User: The target is a DUF5615 domain-containing protein from Halobacteriales.

Target sequence: MRIVADEHIPDRFVTALQSEGFDVVRAKDVLYESAPDSAILDYAVENGYVVLSEDEDFRKEVTDQSDHPGVIACNTRAKTGEVVSAIRSIERYAEDLSGSVVHVPGNWD

Starting antibody Fv, with heavy (H:) and light (L:) chains each numbered sequentially: VH: EVQLQQSGAEVVRSGASVKLSCTASGFSISKLSMHWVKQRPEKGLEWIGWITGGGYKKYVPKFQGKATMTADTSSNTAYLQLSSLTSEDTAVYYCNAEDNRYDDYTSYWGQGTLVTVSA VL: DIVMTQSQKFMSTSVGDRVSITCKASQNVFLEVAWYQQKPGQSPKLMIYSASTRYTGVPDRFTGSGSGTDFTLTISNMQSEDLADYFCQQYYDSYETFGAGTKLELK

The predicted pose of the binder on its target:
Amino acid sequence: MRIVADEHIPDRFVTALQSEGFDVVRAKDVLYESAPDSAILDYAVENGYVVLSEDEDFRKEVTDQSDHPGVIACNTRAKTGEVVSAIRSIERYAEDLSGSVVHVPGNWD
Amino acid sequence: EVQLQQSGAEVVRSGASVKLSCTASGFSISKLSMHWVKQRPEKGLEWIGWITGGGYKKYVPKFQGKATMTADTSSNTAYLQLSSLTSEDTAVYYCNAEDNRYDDYTSYWGQGTLVTVSA
Amino acid sequence: DIVMTQSQKFMSTSVGDRVSITCKASQNVFLEVAWYQQKPGQSPKLMIYSASTRYTGVPDRFTGSGSGTDFTLTISNMQSEDLADYFCQQYYDSYETFGAGTKLELK
Repeated sequence: MRIVADEHIPDRFVTALQSEGFDVVRAKDVLYESAPDSAILDYAVENGYVVLSEDEDFRKEVTDQSDHPGVIACNTRAKTGEVVSAIRSIERYAEDLSGSVVHVPGNWD
Repeated sequence: EVQLQQSGAEVVRSGASVKLSCTASGFSISKLSMHWVKQRPEKGLEWIGWITGGGYKKYVPKFQGKATMTADTSSNTAYLQLSSLTSEDTAVYYCNAEDNRYDDYTSYWGQGTLVTVSA
Repeated sequence: DIVMTQSQKFMSTSVGDRVSITCKASQNVFLEVAWYQQKPGQSPKLMIYSASTRYTGVPDRFTGSGSGTDFTLTISNMQSEDLADYFCQQYYDSYETFGAGTKLELK
């Protein structure tokens, strides 16, 4: 699973995920600073990335585009360890995230 | 001015319950995560759990059934209820309000409430 | 649960000394470690967060360092008001945990 994190995701989440072996990139590193949500989603669709975003950020964009690889809506108030554990559970037990929005840590930990 | 004011010291009988309060001023408790910490002199600091601004609660397993955390945003007050009190519950209890969602860190502590459990 | 170990319960020091207090986590907690100071009859006071970032109002003589599992709080030019208990804490995991503390005492 390849993940692109938007600018609202704390660096501590991205760093921990990368250290745990996840393929995570920051939107600012693969696009530009403050890239709009539509550009991040287009990048994710074109390159097969799941989007990691703060809850509610991508809901309207996802509604307008039905063929996306998946969106993980993250509670940024959560503990870093909870988020990492939830994303690992999604990688292990979810079949395919295409067209879906999944909330973390939510039901995964 | 930001402040967490905790309720006064309690002397309670073994087997009873007590409900401690922690009232915030200078910020809304709905904007921060509210933590509770137990301290006994020879046991150090023990994290009981937290209530997040989104309504998520987490308790350390040993405190499940012992402790109940609630929050009332209309009075800007967090509560910790301790049930079935024993001598092991004699301690100082702190409330702590934190925000660590971003790279900045905000942390406020109450003054602590001494709970003494008598036979 | 992640155990935070402070191997020294007491440390004897003198005004003007450099003091280093260590803390070891049982698992990787990355940089998600805080250091607290506590004086008798007072609540804990946050000194350092994110392993090395000083909280607002903390003097420059307090320095946090480390990452992963090994963390250090260093007090340069120790002052009499720095005599206190010092606790490390991890907040990475679902359950936060504290070290047992290190008490600084005068020689």

Reply: All structures and effects of sequence changes discussed here are inferred by computation, not measured.

User: The first edit is H:T52R, in CDR-H2, where the threonine makes no lasting contact with the target. Should this variant bind worse than the starting design?

Reply: No, it is predicted to bind better and becomes the best design so far. H:R52 forms a salt bridge with the target's E82, while H:Y56 gives up its hydrogen bond to that residue. Salt bridges also appear from H:K58 to target D109 and from H:E98 to target K79. The long, positive side chain probably reaches an acid that threonine cannot.

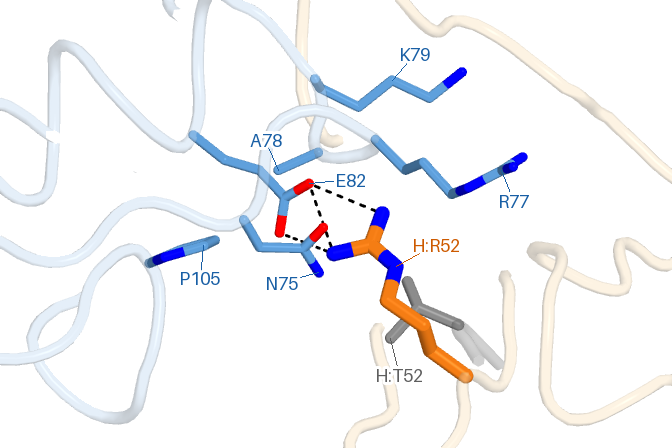
H:T52R near target R77, K79 and E82, with the old binder laid onto the new pose, the old side chain gray, the new one orange and target residues blue. These views use one predicted model apiece and draw its polar contacts as dashes; the discussion ignores those that don't recur across predictions.

User: In CDR-L3, L:Y92 rests against target T80 and G81 and shares a backbone hydrogen bond with G81. Should L:Y92S be considered a gain-of-binding variant?

Reply: No, it is predicted to lose binding. Serine keeps the backbone bond but not the packing, and the bridge from H:R52 to target E82 disappears too. The broad ring seems to help seat the binder against the start of this target helix.

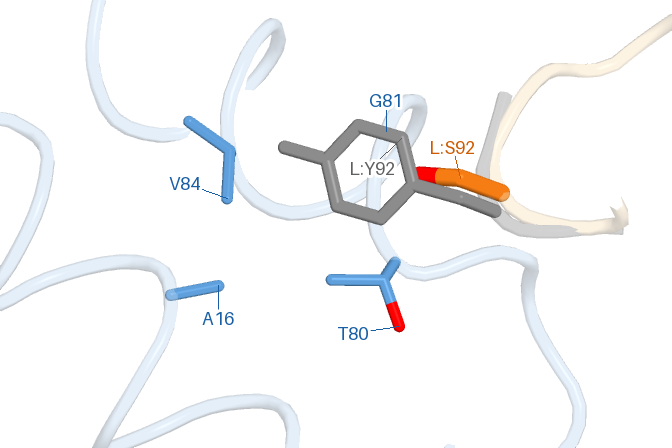
L:Y92S with target A16, T80, G81 and V84.

User: Next door, L:D93 only grazes target K79. Is L:D93S better, worse or the same as the best design so far?

Reply: The same, by prediction, so the edit is not kept. Serine brushes K79 just as lightly, suggesting that the aspartate's charge contributes little. The bridge from H:K58 to target D109 is lost at no evident cost.

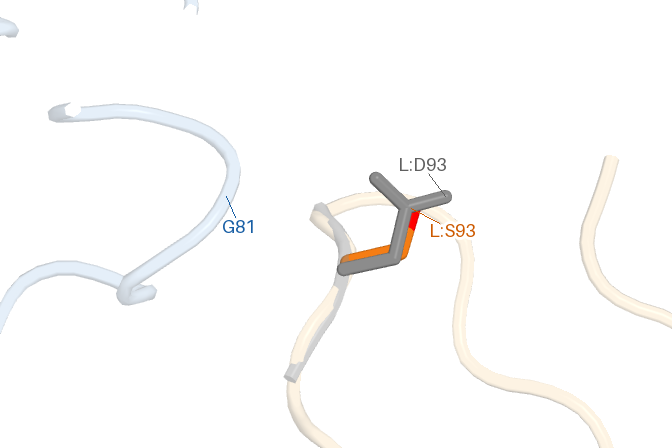
L:D93S with target G81.

User: H:R52 has its salt bridge with target E82. Is H:R52K predicted to be the better binder?

Reply: No, it is predicted to be worse. Lysine still bridges to E82, and the H:K58 bridge that goes missing seemed dispensable in the previous variant, so the contacts do not explain the drop. Arginine's longer reach and broader charged group may fit better.

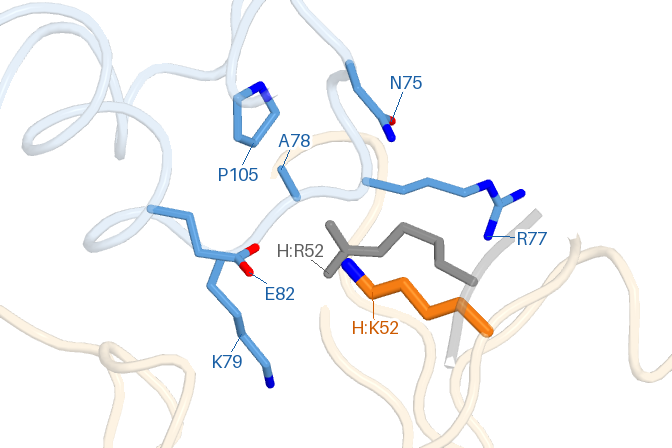
H:R52K with target R77, A78, K79 and E82.

User: H:Y56 now lies against target G106. In CDR-H3, H:Y102 touches the target's H8 and hydrogen-bonds to its E54. Should H:Y56K/H:Y102G bind worse than the best design so far?

Reply: No, it should bind better according to the prediction, and both edits join H:T52R in the best design so far. H:K56 forms salt bridges with target E82 and D109, replacing H:K58 at the latter, and hydrogen-bonds to the backbone of G106. H:G102 trades the tyrosine's contacts for a backbone hydrogen bond to target R12. Lysine plausibly suits the acidic patch, but this variant alone cannot divide the credit.

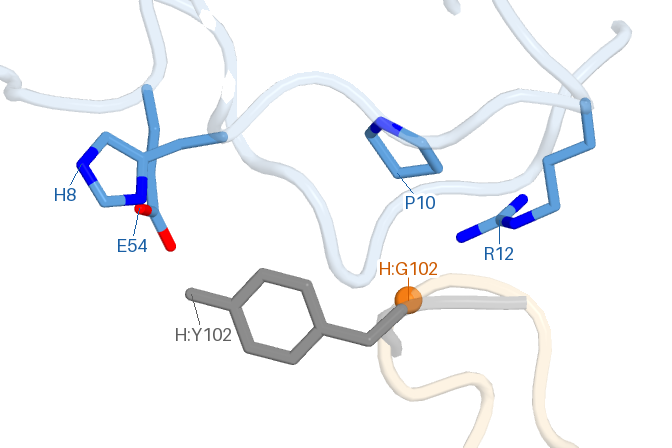
H:Y102G with target H8, P10, R12 and E54.

User: H:D103 sits against target P10 and D11 and hydrogen-bonds to the backbone of D11 and R12, although it shares D11's negative charge. Does H:D103P count as a gain-of-binding variant?

Reply: No, the prediction is a loss. Proline makes no stable contact, and H:W50 slips off target E82. Aspartate can accept hydrogen bonds from backbone amides at the start of a helix, which probably outweighs the nearby like charge. Proline's side chain cannot, and it may also constrain the loop.

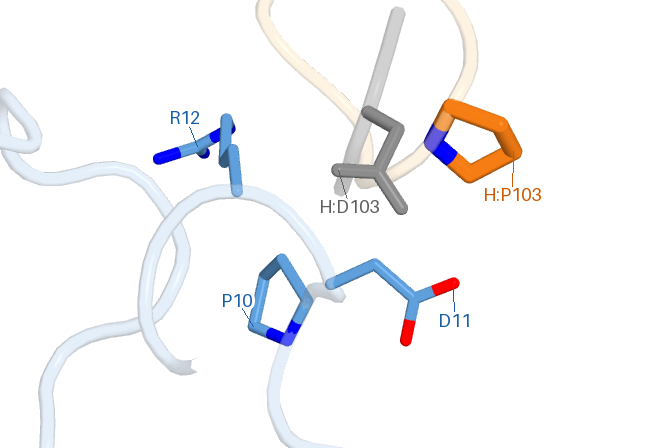
H:D103P with target P10, D11 and R12.

User: H:R52H replaces the arginine that pairs with target E82. Is that better, worse or the same?

Reply: Worse, as modelled. Histidine, shorter and mostly uncharged, finds no steady partner. H:K56 also loses its bridges to target E82 and D109, and H:K58 picks them up, apparently without making up the loss. The arginine may help organize this whole charged cluster.

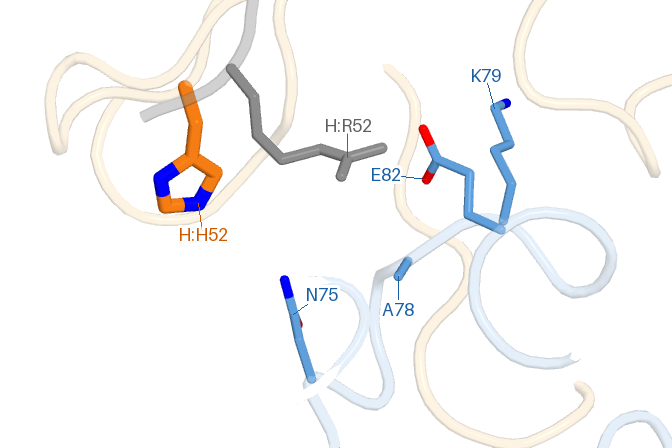
H:R52H with target N75, A78, K79 and E82.

User: H:R52D/L:E32N changes that same arginine along with a CDR-L1 glutamate, which leans on target R12 and hydrogen-bonds to T80. Is this predicted to be the better binder?

Reply: No, it is predicted to be far worse. H:D52 has no lasting contact, and H:K56 lets go of target E82 and G106. L:N32 keeps the bond to T80 but leaves R12. An acid near E82 and the removal of one beside R12 could both be unfavorable, and their effects cannot be separated here.

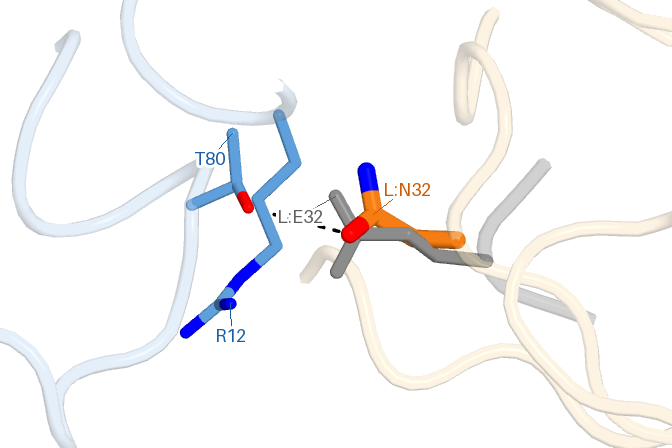
L:E32N with target R12 and T80.

User: In CDR-H3, H:D99 forms a salt bridge with target R77. Should H:D99L bind worse than the best design so far?

Reply: No, predicted binding is about the same, and the edit is not carried forward. Leucine makes no steady contact, while H:N100 swaps its backbone bond to target R12 for packing against R12 and R77. Either the bridge is worth little, as exposed ones often are, or the neighbor compensates.

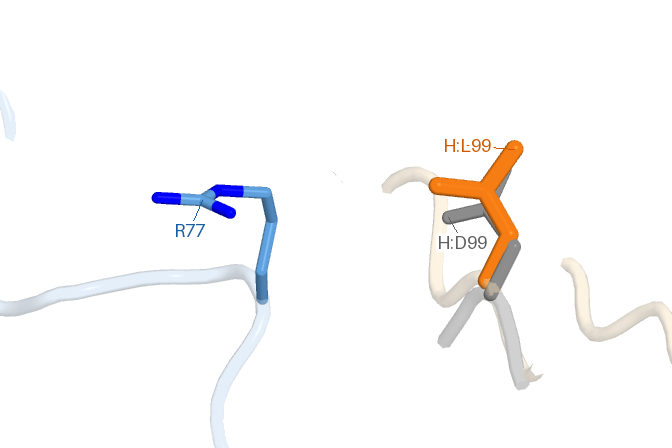
H:D99L with target R77.

User: H:R52Y puts an aromatic ring in place of the arginine bridging to target E82. Should it be considered a gain-of-binding variant?

Reply: No, it is expected to lose binding. Tyrosine only skims target R77. H:K58 gains a bridge to E82, but H:W50 loses contact with that residue and H:K56 loses its bond to target G106. Bulk appears to be no substitute for arginine's charge and shape.

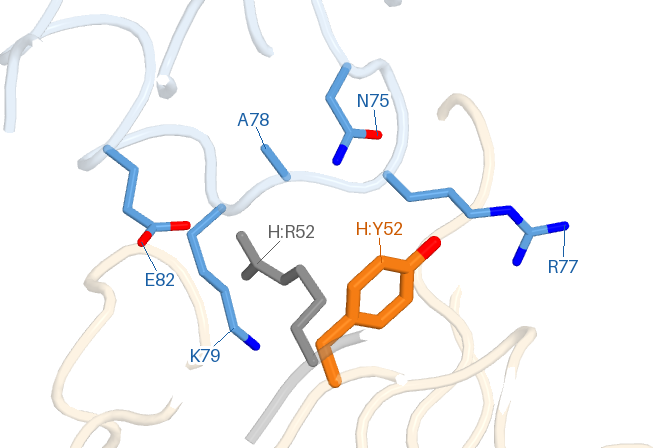
H:R52Y with target R77, A78, K79 and E82.

User: In CDR-L1, L:F30 lies along a target helix at T15, A16 and S19. Is L:F30W better, worse or the same?

Reply: Far worse, in the prediction. Tryptophan still covers A16 and S19, but it leaves T15 and meets E20. The larger ring may fit this surface poorly, though so small a change in contacts does not account for so large a drop.

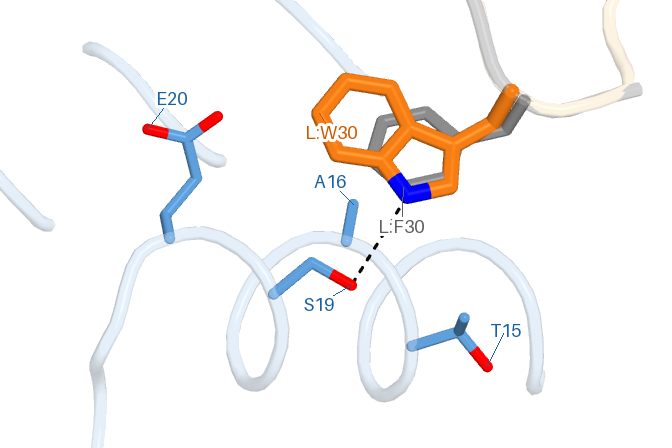
L:F30W with target T15, A16, S19 and E20.

User: H:L32V/L:F30G removes that ring from the helix and shortens a CDR-H1 leucine that is in faint contact with target R77. Is this predicted to be the better binder?

Reply: No, it is predicted to be far worse, and the binder adopts a different pose. H:V32 has no stable contact, and L:G30 ends up just brushing target G106 and N107. Losing the phenylalanine as an anchor is the likelier cause, but the edits come together.

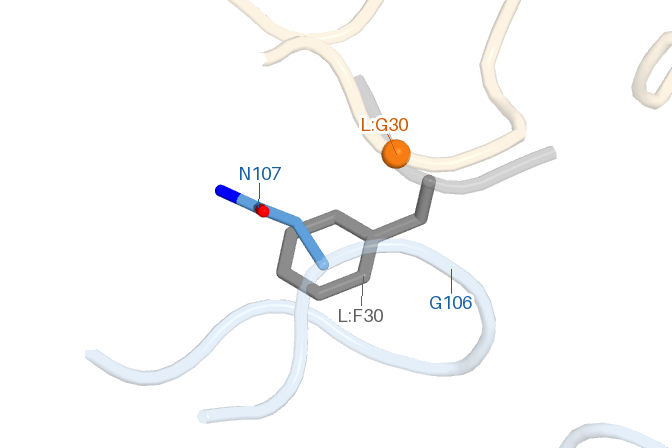
L:F30G with target G106 and N107, the old binder laid onto the new pose.

User: H:D99E lengthens the acid that pairs with target R77. Should this variant bind worse than the best design so far?

Reply: No, it is expected to bind about equally, so aspartate stays. Glutamate keeps the bridge, and H:N100 changes its contacts as it did with leucine. Since keeping and losing the bridge fare alike, this position seems tolerant.

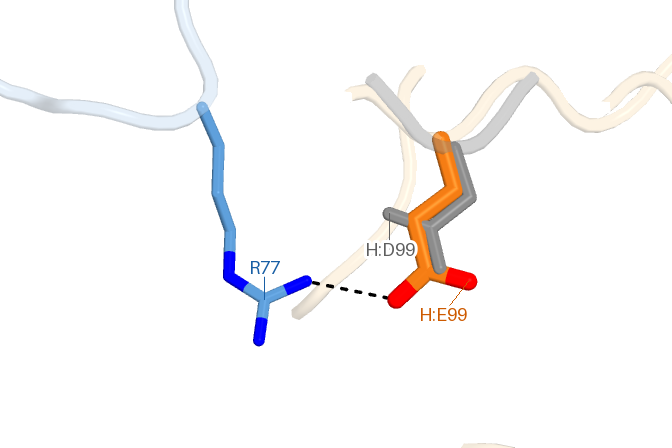
H:D99E with target R77.

User: H:G102 hydrogen-bonds through its backbone to target R12. Is H:G102Y, which restores the original residue, a gain-of-binding variant?

Reply: No, it is predicted to be neutral, and glycine stays. Tyrosine loses the bond and makes only glancing contact with R12. Because this variant retains H:K56, it suggests that H:Y56K supplied most of the earlier pair's predicted gain.

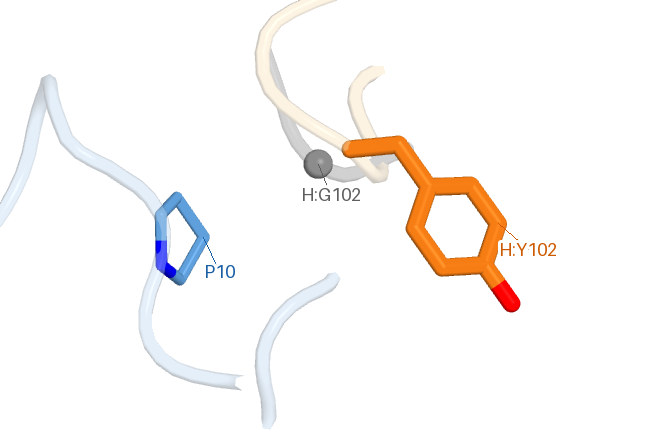
H:G102Y with target P10.

User: H:L32G/L:D93T changes residues that only graze target R77 and K79, respectively. Is it better, worse or the same?

Reply: The same, as computed, so neither edit is kept. H:G32 makes no lasting contact, and L:T93 remains at the fringe of K79. H:W50 leaves target E82 and L:F30 leaves T15, without evident cost. Both edited positions look peripheral, which adds to the suspicion that L:F30G drove the earlier change of pose.

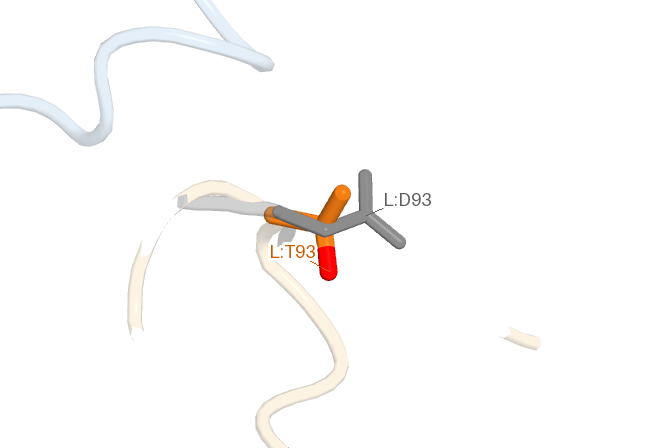
L:D93T, with no target residue close enough to be drawn.

User: L:Y92T replaces the tyrosine that covers target T80 and G81 and bonds to G81 through its backbone. Is it predicted to be the better binder?

Reply: No, it is predicted to be worse. Threonine keeps that bond and adds one to the backbone of G81, but the packing goes and the pose shifts. H:W50, H:R52 and H:K56 all lose hold of target E82. As with serine, a small polar side chain seems unable to position the binder as the ring does.

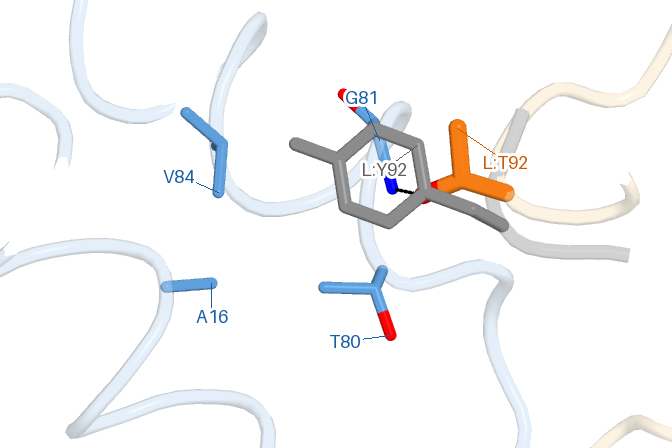
L:Y92T with target A16, T80, G81 and V84.

User: H:G102D places an acid where the glycine backbone bonds to target R12. Should it bind worse than the best design so far?

Reply: No, the prediction is about the same, and the edit is not kept. Aspartate loses the bond and only brushes R12, forming no salt bridge, while H:K31 gains a backbone bond to target R77. With glycine, tyrosine and aspartate comparable, this side chain appears to matter little.

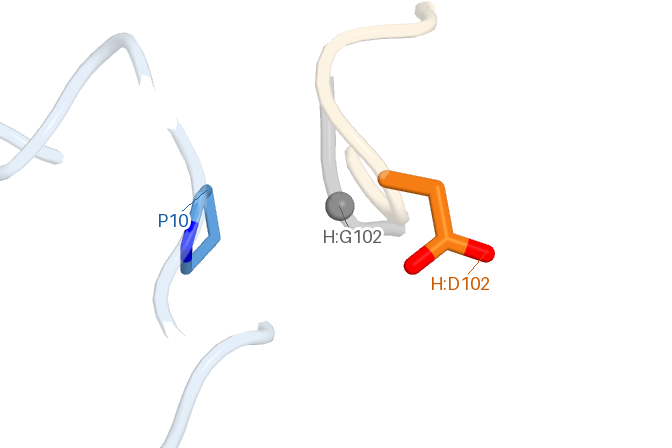
H:G102D with target P10.

User: Which design is best overall?

Reply: It is H:T52R/H:Y56K/H:Y102G, which has a confidently modelled interface and is predicted to bind far better than the start.

Final sequence: VH: EVQLQQSGAEVVRSGASVKLSCTASGFSISKLSMHWVKQRPEKGLEWIGWIRGGGKKKYVPKFQGKATMTADTSSNTAYLQLSSLTSEDTAVYYCNAEDNRGDDYTSYWGQGTLVTVSA VL: DIVMTQSQKFMSTSVGDRVSITCKASQNVFLEVAWYQQKPGQSPKLMIYSASTRYTGVPDRFTGSGSGTDFTLTISNMQSEDLADYFCQQYYDSYETFGAGTKLELK

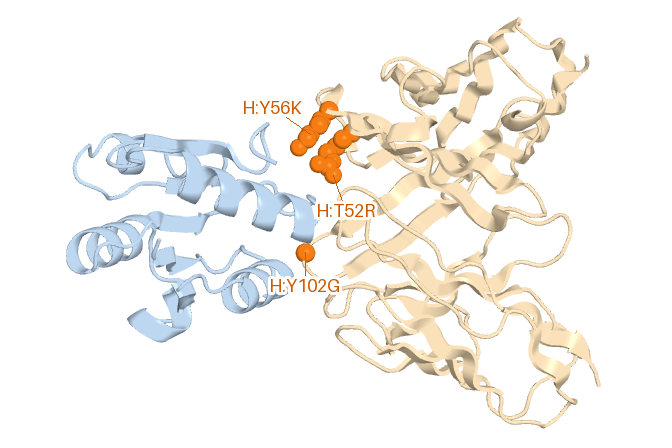
The whole final complex, with the target pale blue, the binder pale orange and side chains that differ from the start as orange spheres.

User: What does this target want from a binder?

Reply: The predictions favor long, positive side chains facing the target's E82 and D109: arginine at H:52, where even lysine falls short, and lysine at H:56. They favor phenylalanine at L:30 against the target helix bearing A16 and S19, tyrosine at L:92 over target T80 and G81, and aspartate at H:103 bonding to the backbone of target D11 and R12. H:E98 and L:E96 pair with target K79 but are never varied, and L:E32 is never varied alone, so their importance is uncertain.

H:99, H:102, L:93 and probably H:32 tolerate the changes tried. The predictions argue against replacing H:R52, putting proline at H:103, shrinking L:Y92 to a small polar residue, and enlarging or probably removing the ring of L:F30.